Engineer: A loop isoleucine presents both its side chain and its backbone at this site on our target, ESX-1 secretion-associated protein EspH.

The target sequence is: MPLIDPGDDWEDAGSDLDALVAPEEDPGPEIPVVQVTNPSGTITITANLDGSIARVALTPAVTRWTESELAAAITELAEVAAKRATAVMHVTVVEMFVAQGVDRTEAREFVSSNMPFATPAQADAALEELSARYAHEGR

The starting 68-residue minibinder is: PEPRPGESREEIALRFARLAARGGSRAMARLFRMAANGIIPPNASPRIRRVFEEFRPFFQFAARRYPN

This is the structural model for those sequences.
Amino acid sequence: MPLIDPGDDWEDAGSDLDALVAPEEDPGPEIPVVQVTNPSGTITITANLDGSIARVALTPAVTRWTESELAAAITELAEVAAKRATAVMHVTVVEMFVAQGVDRTEAREFVSSNMPFATPAQADAALEELSARYAHEGR
Amino acid sequence: PEPRPGESREEIALRFARLAARGGSRAMARLFRMAANGIIPPNASPRIRRVFEEFRPFFQFAARRYPN
Repeated sequence: MPLIDPGDDWEDAGSDLDALVAPEEDPGPEIPVVQVTNPSGTITITANLDGSIARVALTPAVTRWTESELAAAITELAEVAAKRATAVMHVTVVEMFVAQGVDRTEAREFVSSNMPFATPAQADAALEELSARYAHEGR
Repeated sequence: PEPRPGESREEIALRFARLAARGGSRAMARLFRMAANGIIPPNASPRIRRVFEEFRPFFQFAARRYPN
């Protein structure tokens, strides 16, 4: 039966793990990616779970921007995407430790001290900060 | 980073985004390579150390999948 546990079909289009996108439905190994779009909807970045960037998609609206403005926007969105992607890895590794009997607080502290993952709180804060900047600047 | 001949605007943007994220992904690749080779953070408790040893195939897979 389905490897994801929610009991719902593929068409469950909620916003659960809204940054996480399954790349395909094939029976082969599925390695999820994280996708983030800036608040104006003009740039979408796809990140691998190690925080590396897999894809950048631009809409025609960005042709009105200077190269400096576009580079800055891409840079900040990439940092948000990487944080959200590695935050998924943070949760995954913590849960792996907990499933093997490690105390949850100990697992979180170990991962935070030894692994280059953003925490879920840091990823959420980065997205909120980005959204606030877009609202303030009117981009 | 300079534009390259024949490179689309999205390809240029991808190079910028990858530079912005490069520090974190390199650190992750190093972690996976170390764990794949049996090198475990010295502050790991006995149970955490056992998880690293038991899940070494996962770290070996991750090291191949996320090399940089």

Analyst: Every structure and binding outcome here is computed rather than measured.

Engineer: Which way would alanine in place of the binder's Val51 move binding?

Analyst: Upward, by prediction, so this becomes the parent sequence. In the second helix, alanine keeps target Phe97 and Gln100 but releases Met96. Binder Glu54 and Phe58 now reach target Gln100 and Met96 respectively, perhaps because the helix settles closer.

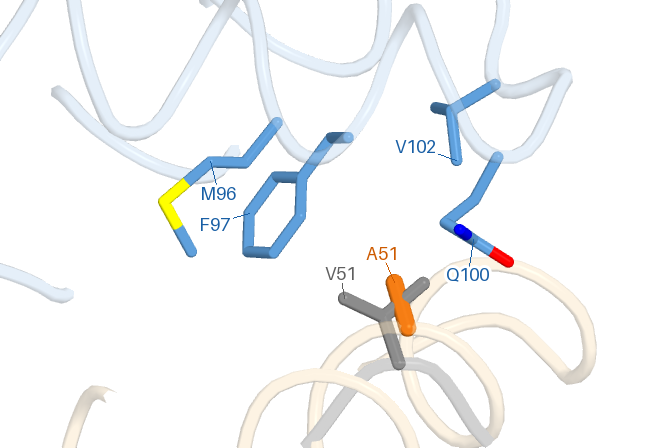
Alanine in place of Val51 near target Met96, Phe97 and Gln100, with the old side chain gray, the new orange and target residues blue. Only one of the repeated predictions is pictured each time, with dashes for its possible hydrogen bonds; some don't hold up in repeat predictions, and the text doesn't count them.

Engineer: Should I expect arginine in place of Tyr66 to leave binding intact?

Analyst: No, predicted binding worsens. This position in the binder's final loop trades target Asp50 for Leu20, although arginine could in principle pair with the aspartate.

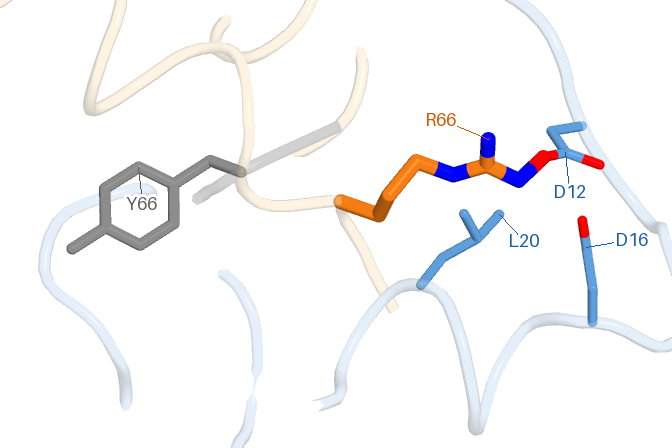
Arginine in place of Tyr66, with the parent overlaid on the new pose, near target Asp12, Asp16 and Leu20.

Engineer: Assume valine in place of Ala13. Is binding predicted to drop?

Analyst: Yes, steeply. This first-helix alanine nestles against target Val56 and Ile74. The variant cannot be placed reliably, suggesting there is no room for a branched side chain.

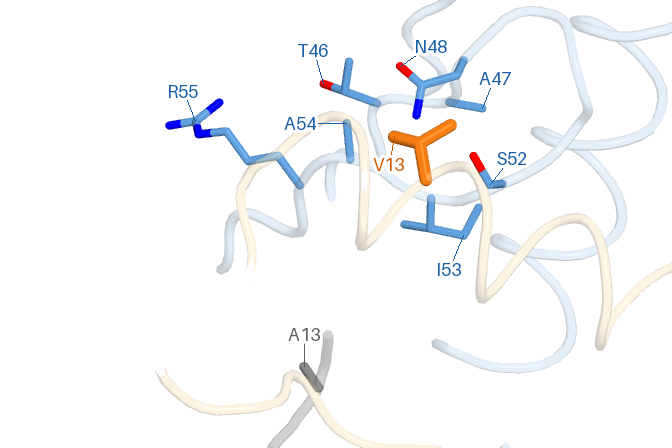
Valine in place of Ala13, overlaid on the parent's pose, with target Ile53, Ala54 and Arg55.

Engineer: With leucine in place of Arg18, does the binder become less sticky?

Analyst: Yes, far less in the prediction, with no dependable bound arrangement. From the first helix, arginine touches target Ile53 and hydrogen-bonds to its backbone. Leucine's side chain cannot make that bond, which may explain the loss.

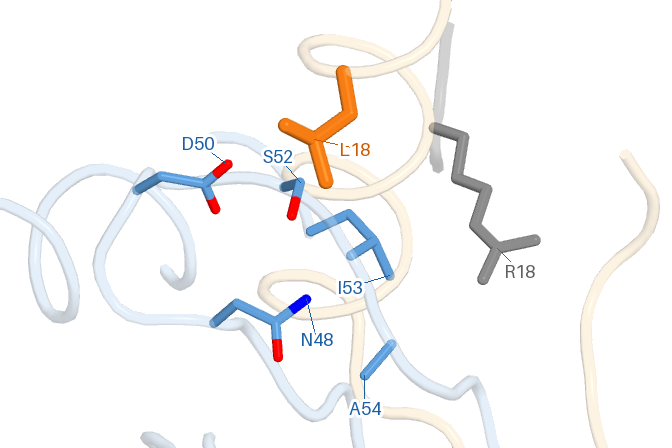
Leucine in place of Arg18, overlaid on the parent's pose, with target Ser52 and Ile53.

Engineer: Is the variant with lysine in place of Tyr66 tighter or looser than the parent sequence?

Analyst: Looser, as modelled. Lysine only grazes target Asp50, where tyrosine rests its ring. Positive charge again seems a poor substitute for that broad surface.

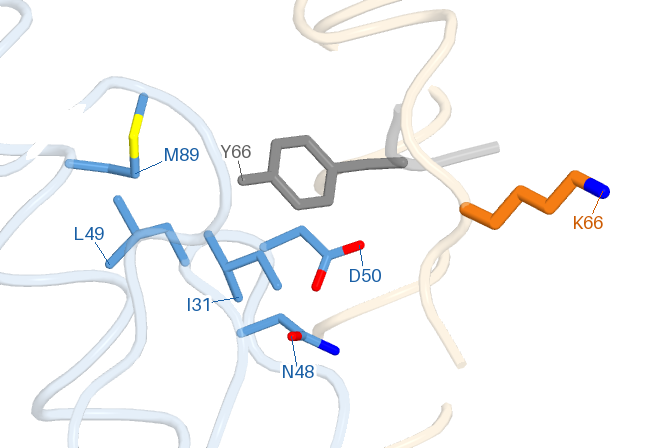
Lysine in place of Tyr66, with target Asp50 and Met89.

Engineer: Where would threonine in place of Glu10, plus histidine in place of Ser45, move binding?

Analyst: Sharply downward, by prediction, leaving the pose uncertain. In the parent, first-helix Glu10 hydrogen-bonds to the backbone of target Leu58, and loop residue Ser45 to target Glu106. Disturbing either could be responsible.

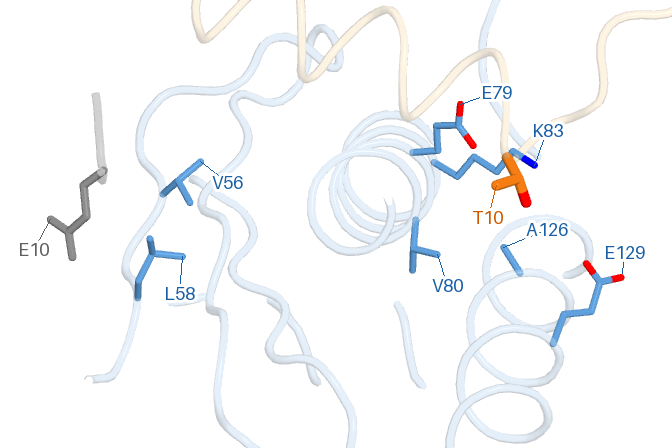
Threonine in place of Glu10, overlaid on the parent's pose, with target Val56 and Leu58.

Engineer: Would methionine in place of Phe16, with arginine in place of Tyr66, alter binding?

Analyst: Yes, for the worse, as computed. First-helix Met16 keeps target Ala71 and adds Ile74, but Arg66 finds no lasting partner and the binder shifts. That arginine is unfavorable alone, so methionine's effect is unclear.

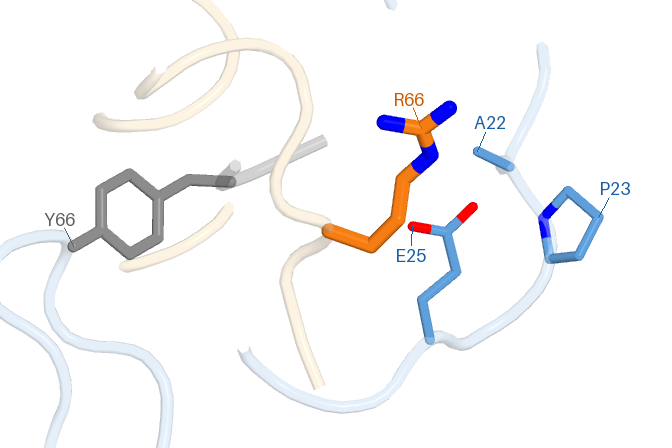
Arginine in place of Tyr66, with the parent overlaid on the new pose, near target Ala22, Pro23 and Glu25.

Engineer: Suppose we have alanine in place of Met28. Does predicted binding fall?

Analyst: No, it is predicted to rise, and Ala28 joins Ala51 in the parent sequence. This first-helix position keeps target Asp50 but gives up Thr86, Pro116 and Phe117. Binder Phe32 now meets target Phe117, and binder Tyr66 meets target Met89, so trimming may let the rings approach.

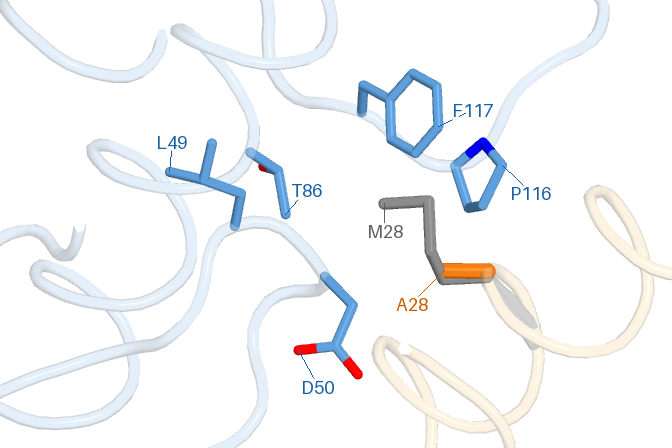
Alanine in place of Met28, with target Asp50, Thr86, Pro116 and Phe117.

Engineer: Is the binder less sticky with leucine in place of Ala27 and threonine in place of Arg47?

Analyst: Yes, much less, by prediction. First-helix Leu27 still touches target Pro116. In the second helix, position 47 swaps a hydrogen bond to the backbone of target Gly101 for contact with neighboring Val102. This variant cannot separate the two effects.

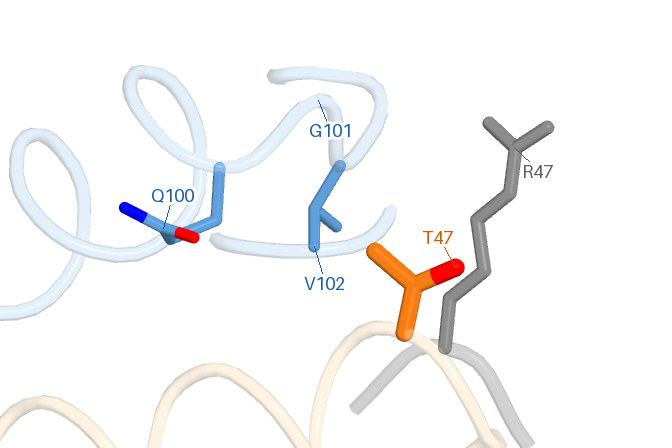
Threonine in place of Arg47, with target Gln100, Gly101 and Val102.

Engineer: Is binding tighter or looser with tyrosine in place of Leu31 and arginine in place of Tyr66?

Analyst: Far looser, as modelled. Position 31, in the first helix, exchanges target Phe117 for Asn114, while position 66 loses target Asp50 and Met89. Both changes may contribute.

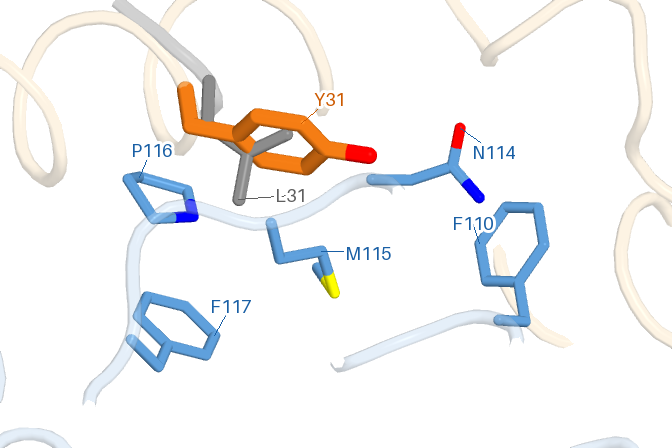
Tyrosine in place of Leu31, with target Asn114, Met115, Pro116 and Phe117.

Engineer: In what direction, if any, would asparagine in place of Tyr66 move binding?

Analyst: Far downward, by prediction. Asparagine leaves target Asp50 and Met89 and merely brushes target Ile31. Like arginine and lysine, it lacks the ring that seems to suit this spot.

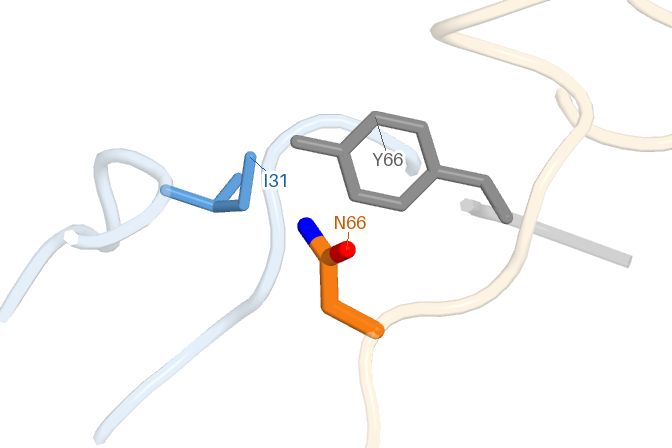
Asparagine in place of Tyr66, with the parent overlaid on the new pose, near target Ile31.

Engineer: Should leucine in place of Ala27, on its own, leave binding intact?

Analyst: No, predicted binding is much worse, even with Arg47 retained. The binder shifts, and both its Leu27 and Leu31 end up out of contact with target Pro116. The added bulk probably prevents a close approach to that proline.

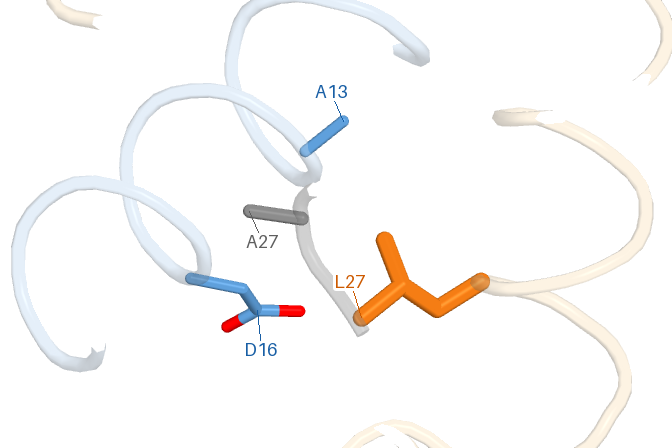
Leucine in place of Ala27, with the parent overlaid on the new pose, near target Ala13 and Asp16.

Engineer: Assume phenylalanine in place of Leu31. Is a drop expected?

Analyst: No, binding is expected to stay about level, and the parent keeps leucine. The ring holds target Met115 and Pro116 while losing Phe117, so another hydrophobic residue seems acceptable here.

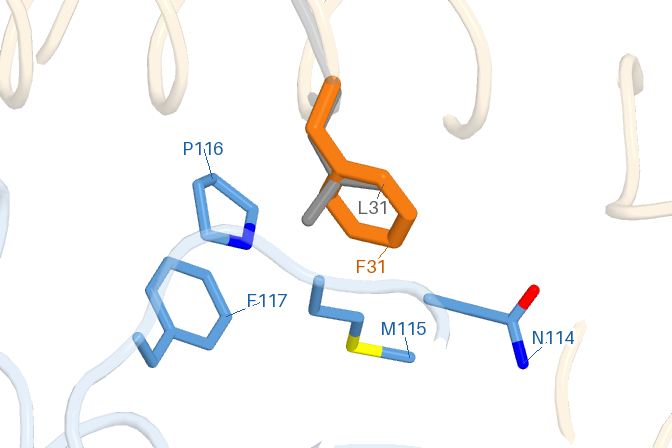
Phenylalanine in place of Leu31, with target Met115, Pro116 and Phe117.

Engineer: Does isoleucine in place of Glu10 make the binder less sticky?

Analyst: Yes, far less, as computed, and no trustworthy pose emerges. Glutamate lies against target Ala57 and Leu58 and hydrogen-bonds to the latter's backbone. Isoleucine's side chain has no acceptor, a likely reason for the loss.

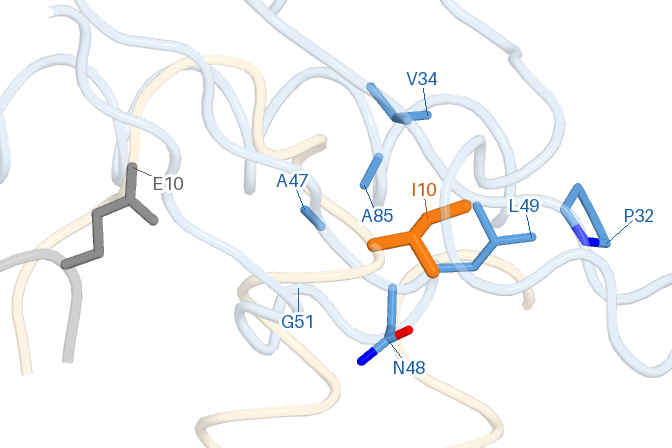
Isoleucine in place of Glu10, overlaid on the parent's pose, with target Val34, Ala47 and Leu49.

Engineer: With alanine in place of Glu10 and aspartate in place of Phe61, is the variant tighter or looser?

Analyst: Much looser, by prediction, with no settled placement. Alanine cannot keep the bond to target Leu58, and aspartate puts charge where a second-helix ring touches target Leu3 and Ile4. Either could hurt.

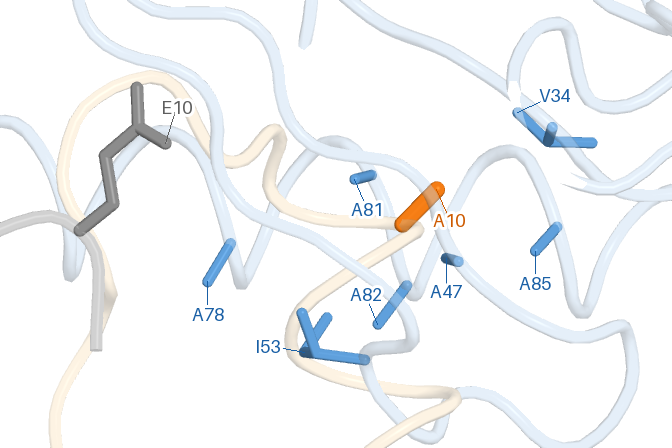
Alanine in place of Glu10, overlaid on the parent's pose, with target Ile53, Ala78 and Ala82.

Engineer: Which way would valine in place of Phe16 and aspartate in place of Phe55 move binding?

Analyst: Upward, as modelled, and both enter the parent sequence. Val16 touches target Ile74 as well as Ala71. Second-helix Asp55 keeps target Met96 and Gln100, adding a hydrogen bond to the glutamine. Binder Arg9 also gains hydrogen bonds to the target backbone at Val62 and Trp65, and a salt bridge with target Glu67. Neither change can be credited alone.

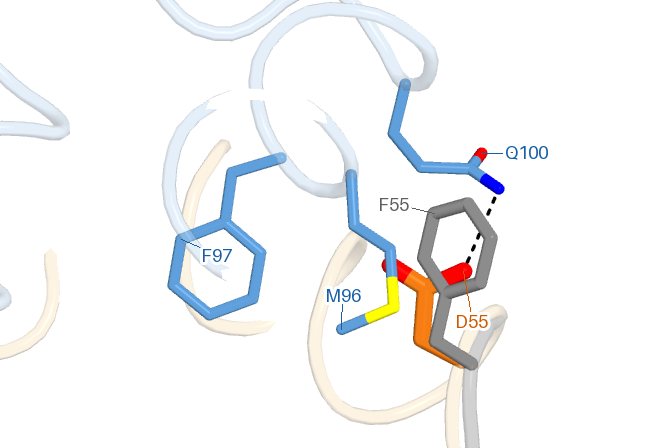
Aspartate in place of Phe55, with target Met96, Phe97 and Gln100.

Engineer: Should I expect alanine in place of Arg9 to change binding?

Analyst: Predicted binding stays roughly intact, and the parent keeps arginine. This first-helix position loses those polar bonds and its contact with target Leu70, only skimming target Leu58. Binder Glu10 regains target Ala57, but the contacts don't really explain why so little changes.

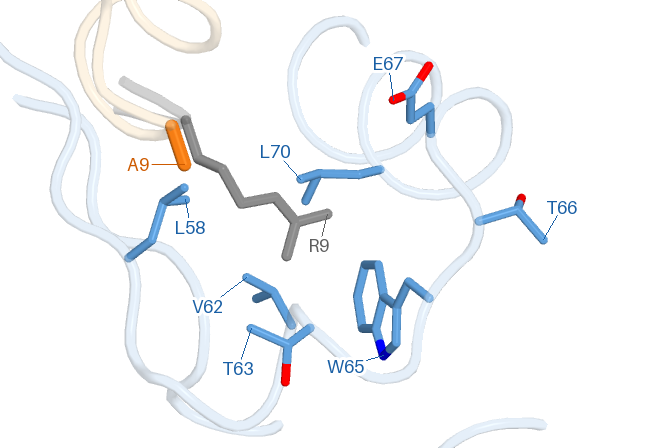
Alanine in place of Arg9, with target Leu58, Val62, Trp65 and Glu67.

Engineer: Which sequence is best overall?

Analyst: The one carrying Val16, Ala28, Ala51 and Asp55, predicted to bind far better than the start: PEPRPGESREEIALRVARLAARGGSRAAARLFRMAANGIIPPNASPRIRRAFEEDRPFFQFAARRYPN

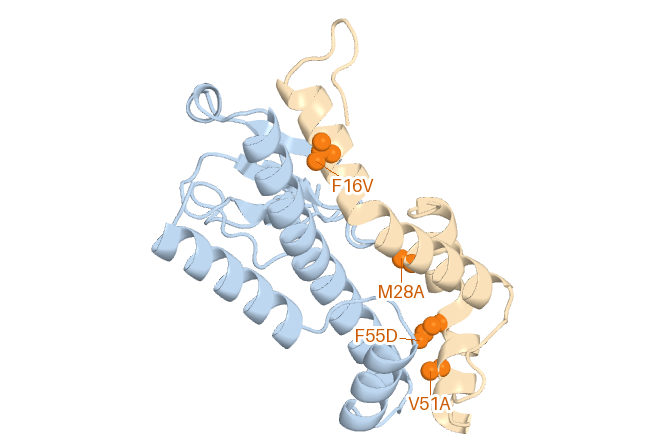
The final complex, with the target pale blue, the binder pale orange and side chains that differ from the start as orange spheres.

Engineer: What does this target want from a binder?

Analyst: The predictions favor a first helix that hydrogen-bonds through Glu10 and Arg18 to the target backbone at Leu58 and Ile53. They favor small residues at binder positions 13, 27, 28 and 51, leucine or phenylalanine at 31, and tyrosine at 66 against target Asp50 and Met89. Binder Val16 and Asp55 are favored as a pair, while Arg9 appears dispensable. Binder Phe52, Phe58 and Phe59 cover the target's hydrophobic patch around Met96 and Phe97, though no variant tests them. The predictions argue against bulk at 13 or 27, hydrophobic replacements at 10 or 18, and trading the ring at 66 for a basic or small polar side chain.